# Side-chain choices in a minibinder for an iron-sulfur cluster biosynthesis protein

The target is an iron-sulfur cluster biosynthesis family protein from an unclassified Ligilactobacillus: MKLTVTAAAEEKLAKYNTPGTLFVLDFEDGVGLSKQGSGTCSFDKEFTLVIADHQTDLSDYQKQLDATYGTWYYKGYSAAFMDSDMTLTVNPRYSNLELKGNRSGLLSADLRIKDVRGKQLTPAHIEE

The starting design is a 73-residue minibinder: PVPRFKKARFRKEGGLFTLYLEAESGERFEVTAPSRDEAFEMILEKLGVTELEDIREVMKQAFGLFEEARRRQ

The two are predicted to dock like this:
């Protein structure tokens, strides 16, 4: 499972990519880091880019992508909603991250970033 | 061919994960594993599903049914 991170996407991620940073491609199935502290039970067939580190509980993310930039984990069963070759790129008009697959096309039109580093020690600030 | 499922359940109890699928025919498939990934691997094996398109169909149905079940809670 390969992930090509374009130069534009690398520039957007660079501020997060400090020593010890781990990236997580988190399938939004109501389980995992993208829903931590949200209280929302939504099963959108979408992904969130989670910024984690070695202190983060990654027990649900046992598979690693062969990525051109950074260290990336994902839920093994979410592979059914991914492609063998994916590209993380930046929309030139809106500067949002997009995830594309070699077979499926657009897997995420606006890949959101959620930084969870240290949040296990911080109370949730969920308003809804 | 992949069956049409009418019920799916995925529970964690005592450190183990139990995955259950029930076909419209009434045929039942249940596995218990130490991880979510292993549970899905095991149930796909019980279903005899090996082609990627069939795996995607099983997973699409299962996750749709999980969502339905959670909405009722």
């Amino acid at each position: 499972m390969k992930l090509t991170v374009t130069a534009a996407a690398e520039e957007k991620l660079a501020k997060y990519n400090t020593p010890g940073t781990l990236f997580v491609l988190d399938f939004e199935d109501g389980v995992g880091l993208s829903k931590q502290g949200s209280g929302t039970c939504s099963f959108d067939k979408e992904f969130t880019l989670v910024i984690a580190d070695h202190q983060t509980d990654l027990s649900d993310y046992q598979k690693q992508l062969d990525a051109t930039y950074g260290t990336w984990y994902y839920k093994g069963y979410s592979a059914a909603f991914m492609d063998s070759d994916m590209t993380l790129t930046v929309n030139p008009r809106y500067s949002n991250l997009e995830l594309k697959g070699n077979r499926s096309g657009l897997l995420s039109a606006d890949l959101r970033i959620k930084d969870v580093r240290g949040k296990q020690l911080t109370p949730a600030h969920i308003e809804e | 061919p992949v069956p049409r499922f009418k019920k799916a359940r995925f529970r964690k109890e005592g450190g183990l994960f139990t995955l259950y699928l029930e076909a419209e025919s009434g045929e039942r498939f249940e596995v218990t594993a130490p991880s979510r990934d292993e549970a899905f691997e095991m149930i796909l094996e019980k279903l005899g599903v090996t082609e990627l398109e069939d795996i995607r169909e099983v997973m699409k149905q299962a996750f749709g049914l999980f969502e339905e079940a959670r909405r009722r809670q």

The site on the target combines a helical stretch carrying Gly76, Tyr77, Ala80 and Phe81, a strand residue, Phe27, and loops that supply Val31, Phe43 and the acids Asp29 and Asp60. The binder's first helix presents Arg36, Asp37 and Phe40 to this surface, and its second presents Arg56, Met59, Phe63, Glu67 and Arg70.

All structures and binding effects here are computed, not measured, and may be mistaken. Each variant is made from the incumbent, the best design so far, and compared with it.

## The two helices

One would expect the E53M/R70L variant to bind more weakly than the starting design. Both replacements lie in the second helix, where Glu53 grazes the target's Arg103 and Arg70 rests against its Phe43. The variant cannot be placed reliably on the target, and the effects of the two replacements cannot be separated.

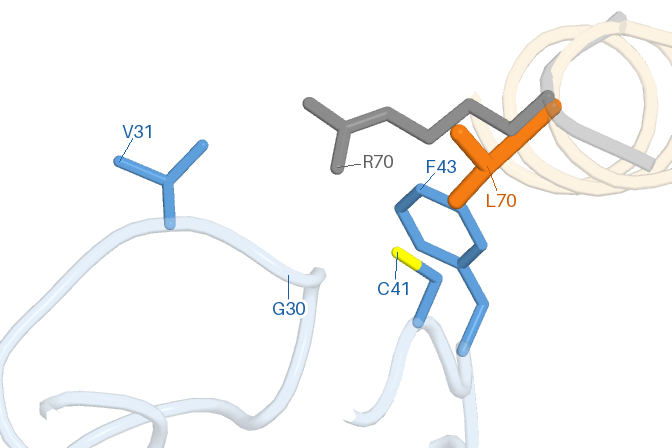
R70L overlaid on the earlier pose, with the old side chain gray, the new one orange, and target Gly30, Val31, Cys41 and Phe43 blue. The close-ups each come from a single predicted structure, whose polar contacts are dashed; the text follows the consensus of the predictions, so the two can differ.

In the prediction, F63V appears to compromise binding. The binder's Phe63 reaches from the second helix to the target's Phe27, Asp29, Tyr77 and Phe81. No dependable pose emerges for the variant, but a short, branched valine probably cannot fill this largely aromatic pocket.

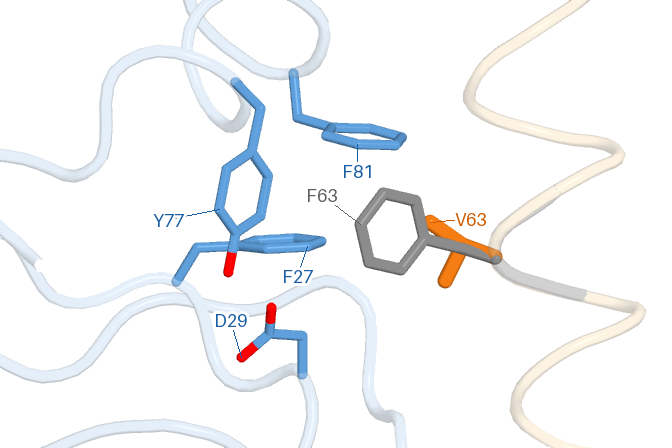
F63V overlaid on the earlier pose, among target Phe27, Asp29, Tyr77 and Phe81.

The D37W/F66I variant is one to drop: predicted binding is worse. In the first helix, Asp37 hydrogen-bonds to the backbone of the target's Gly76 and Tyr77, while Phe66 in the second only brushes the target's Phe43. Tryptophan cannot accept hydrogen bonds as a carboxylate does, a plausible cost, but the variant's placement is uncertain and F66I may contribute.

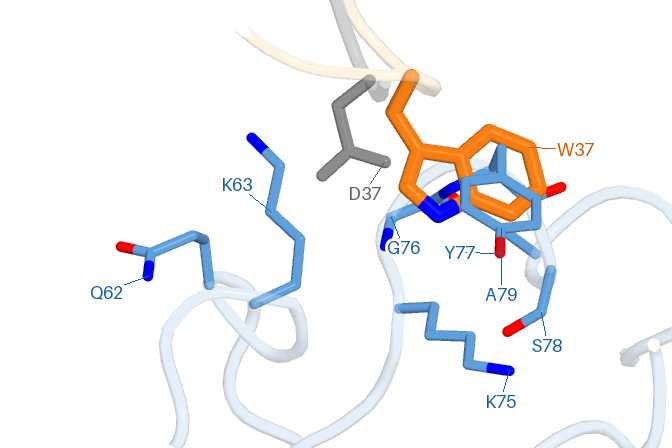
D37W overlaid on the earlier pose, near target Lys75, Gly76 and Tyr77.

R70E would be expected to weaken binding. It reverses the charge of the second-helix arginine lying against the target's Phe43, and leaves no trustworthy pose to inspect. Arginine can lay its flat, cationic end on an aromatic ring, which may be why neither glutamate here nor leucine in the earlier pair fares well.

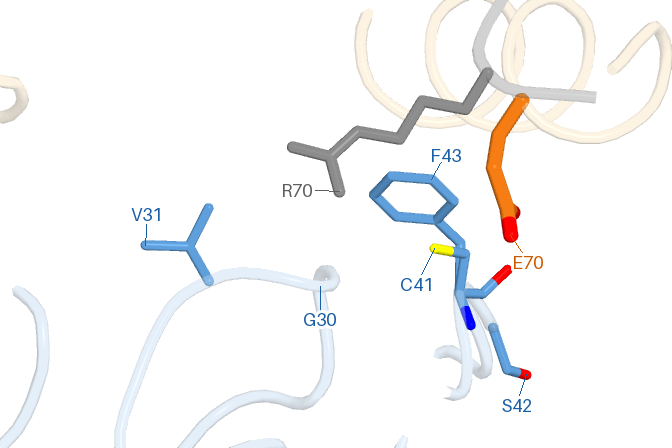
R70E overlaid on the earlier pose, near target Cys41, Ser42 and Phe43.

As modelled, F40W appears to boost binding greatly, and this variant becomes the incumbent. Old and new rings both sit against the target's Tyr77, but the broader indole may fit it better from the first helix. The binder also shifts: its Phe10 and Arg36 reach the target's Glu127, the latter by a salt bridge, and its Leu52 meets the target's Ala80. The binder's Arg56 loses a hydrogen bond to the backbone of target Met82 but escapes the like charge of target Arg103, and its Glu67 leaves target Phe43. The gain may owe as much to this reseating as to the ring itself.

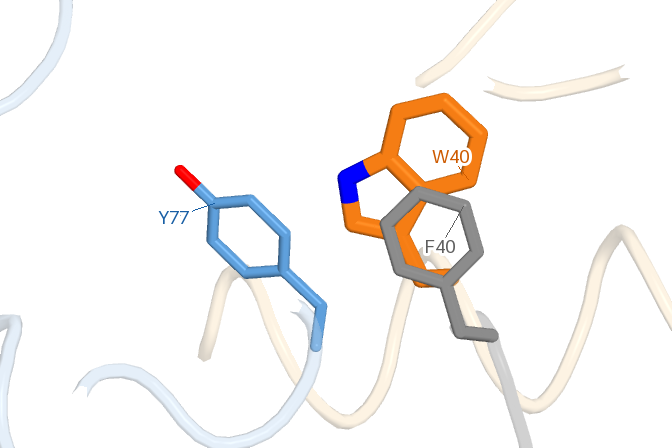
F40W beside target Tyr77.

## The interface arginines and the strands

The F10T/R56M variant is set aside, with far worse predicted binding. On the first strand, Thr10 only skims the target where Phe10 lay against its Glu127. In the second helix, Met56 still touches the target's Ala80 and Phe81 but cannot donate arginine's hydrogen bond to the Ala80 backbone. The pose changes, adding contacts with the target's C-terminal tail while breaking the salt bridge from binder Arg36 to Glu127. Either replacement could be responsible.

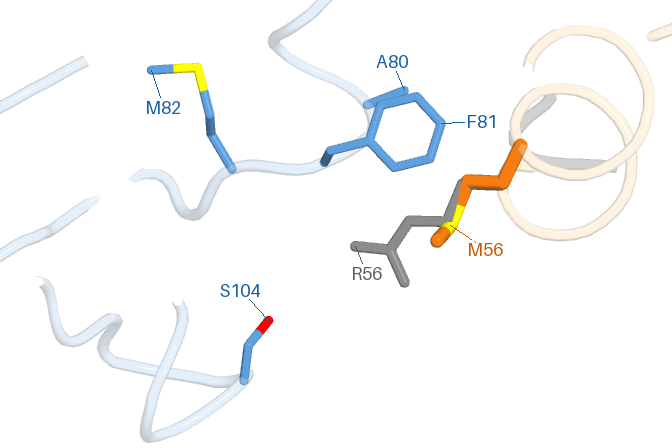
R56M with target Ala80, Phe81, Met82 and Ser104.

One would expect R36A/E67Q to bind far more weakly than the incumbent. The binder's Arg36 lies along the target's Val31, Tyr77 and His125 and pairs with its Asp60 and Glu127. Alanine retains only the Tyr77 contact, and the binder moves. Glu67 had just a faint hold on the target and Gln67 has no lasting one, so the lost arginine is the likelier cause, though it is not tested alone.

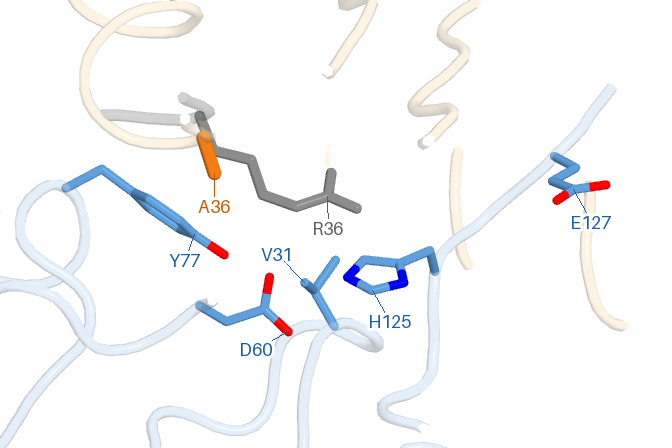
R36A with target Val31, Asp60, Tyr77, His125 and Glu127.

By computation, F17H appears to impair binding. On the second strand, Phe17 makes no persistent target contact, and histidine only grazes the target's Asp60. The pose shifts, bringing the binder's Arg9 and Lys12 onto the target's tail but pulling Phe10 and Arg36 away from target Glu127. Perhaps the more hydrophobic phenylalanine supports the binder's own fold.

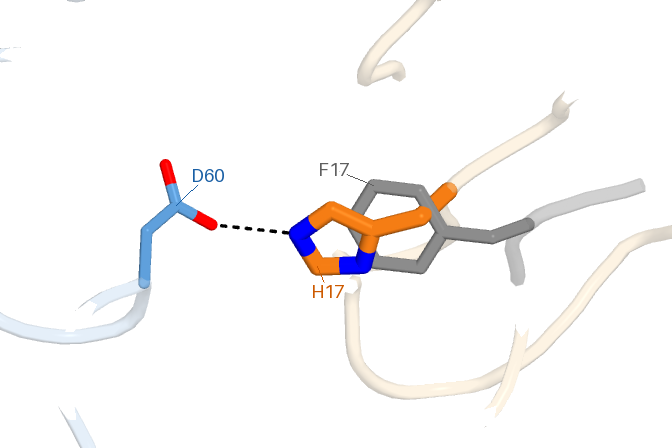
F17H near target Asp60.

## In and around the aromatic patch

The K60M/G64S variant is a keeper: it is predicted to bind better, and both second-helix replacements join F40W in the incumbent. Lys60 touched only the target's Phe81, whereas Met60 also reaches its Phe43 and Lys45. A flexible, uncharged chain plausibly suits two rings and a lysine better than another positive charge does. Ser64, like the glycine before it, hardly meets Phe43, but its share is not isolated. Elsewhere, the binder's Glu67 and Arg70 gain contacts with target Ser42 and Cys41 respectively, while its Phe10 slips off target Glu127.

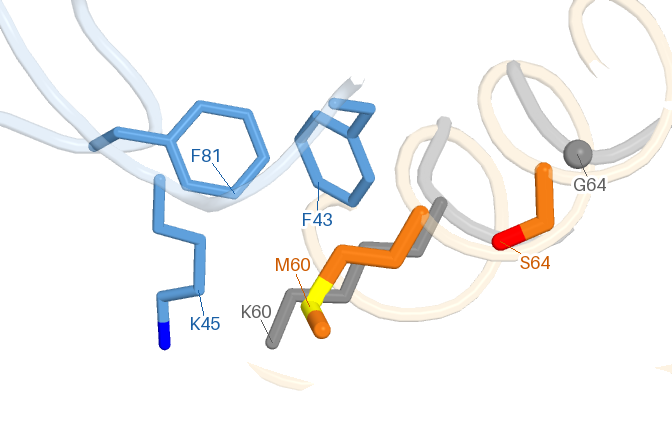
K60M/G64S with target Phe43, Lys45 and Phe81.

One would expect the I43L variant to bind about as tightly as the incumbent, so it is not carried forward. Neither isomer makes lasting contact with the target from this first-helix position, and their similar size and hydrophobicity presumably leave the binder little changed.

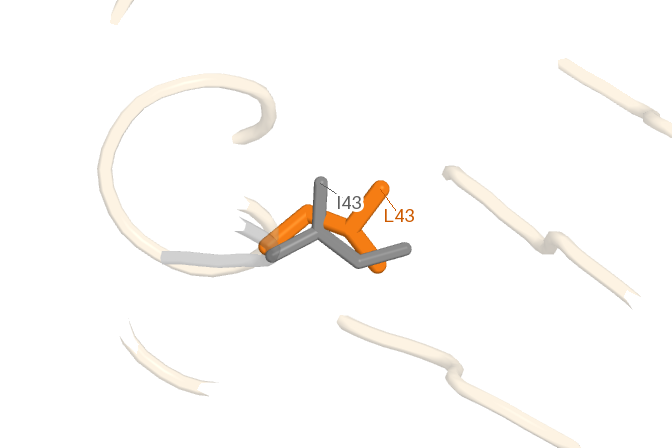
I43L, with no target residue near enough to draw.

In the current incumbent, F63V appears to cut predicted binding sharply. This time the variant has a pose to examine: valine keeps the target's Asp29 and Phe43 but loses its Phe27, Tyr77 and Phe81. The same replacement has now cost predicted binding in two backgrounds, suggesting that the pocket needs a ring's reach. Hydrophobicity alone does not seem sufficient.

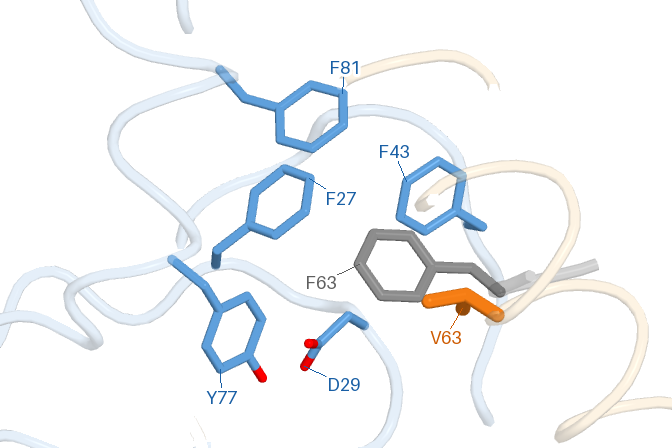
F63V among target Phe27, Asp29, Phe43, Tyr77 and Phe81.

The R36K/R56K variant is dropped, its computed binding far worse. Lys36 keeps the salt bridge to the target's Asp60 and adds a hydrogen bond to its His125, but loses its Val31. Lys56 stays against the target's Ala80 and Phe81 without the backbone hydrogen bond. Since both charges are preserved, arginine's shape and multiple hydrogen-bond donors probably matter at one or both positions.

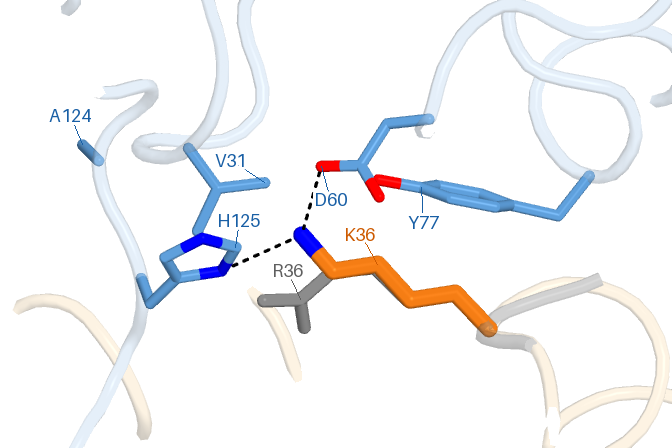
R36K with target Val31, Asp60, Tyr77 and His125.

## The strands and the acidic loops

In the prediction, R11K appears neutral, and the incumbent stays. Neither side chain holds onto the target from this first-strand position. The binder's Glu67 and Arg70 lose their contacts with target Ser42 and Cys41, at no evident cost. What an arginine-to-lysine exchange costs seems to depend on what the arginine was doing.

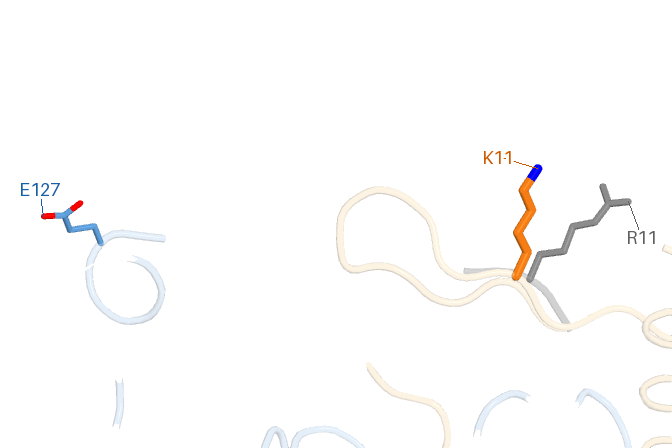
R11K near target Glu127.

The R9Y variant brings no real gain or loss in predicted binding, and is not kept. The chemical change on the first strand is considerable, but neither residue engages the target consistently in this comparison, which probably explains the tolerance.

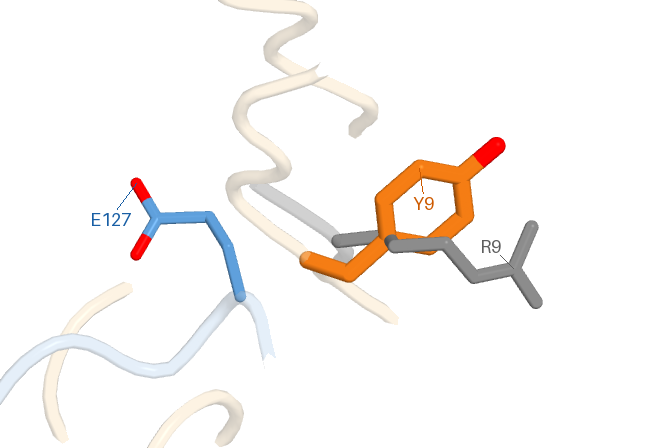
R9Y near target Glu127.

One would expect F10Y/F17H to bind more weakly than the incumbent. Tyr10 trades a glancing contact with the target's Glu127 for one with its Ile126, and position 17 stays at the fringe of target Asp60. These contacts do not explain the loss. F17H was unfavorable alone in an earlier incumbent, so tyrosine need not be at fault.

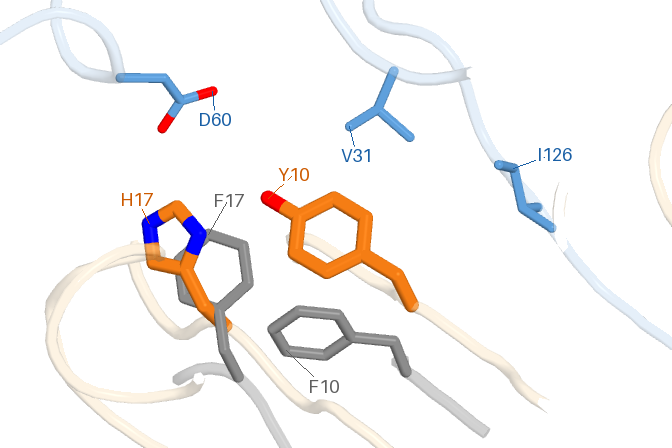
F10Y/F17H with target Val31, Asp60 and Ile126.

As computed, F10R appears to strengthen binding, and it is kept. Where Phe10 scarcely reached the target's Glu127, Arg10 forms a salt bridge with its Asp29, hydrogen-bonds to that residue's backbone and lies against its Val31. A long chain with a cationic tip seems well matched to a loop offering both an acid and a hydrophobic surface, even though the binder's Phe66 loses contact with target Ile126.

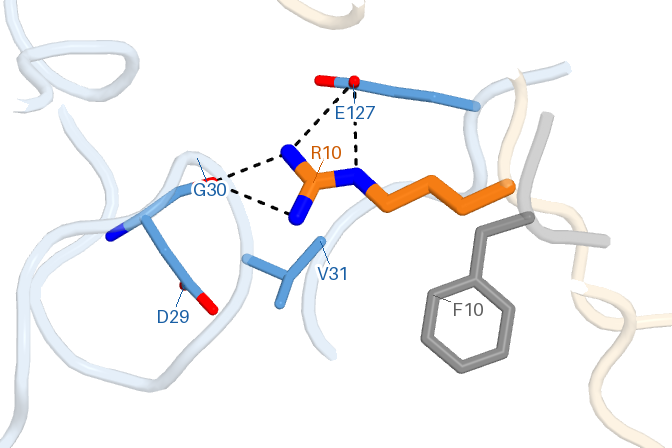
F10R with target Asp29, Gly30, Val31 and Glu127.

## The whole interface

The best design overall carries F10R/F40W/K60M/G64S and is predicted to bind far better than the start: PVPRFKKARRRKEGGLFTLYLEAESGERFEVTAPSRDEAWEMILEKLGVTELEDIREVMMQAFSLFEEARRRQ

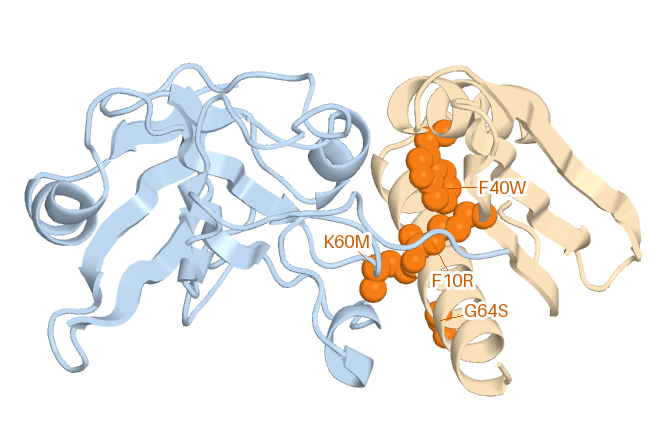
The final complex, with the target pale blue, the binder pale orange and the side chains that differ from the start as orange spheres.

The predictions favor a binder that covers the target's aromatic patch with large side chains. Trp40 on target Tyr77 and Phe63 among the target's four rings have the clearest support. An uncharged Met60, tested only together with Ser64, extends this surface, while Leu52 and Met59 contribute contacts but are untested.

Around that core, the predictions favor arginine at binder position 10, facing target Asp29, and at position 70, beside target Cys41. Paired replacements also suggest keeping Arg36 for target Asp60, and Asp37 and Arg56 for their hydrogen bonds to the target's backbone.

They disfavor a small side chain at binder position 63, an acid at 70, histidine at 17, and lysines at 36 and 56 together. The replacements tried at 9, 11 and 43 make little predicted difference.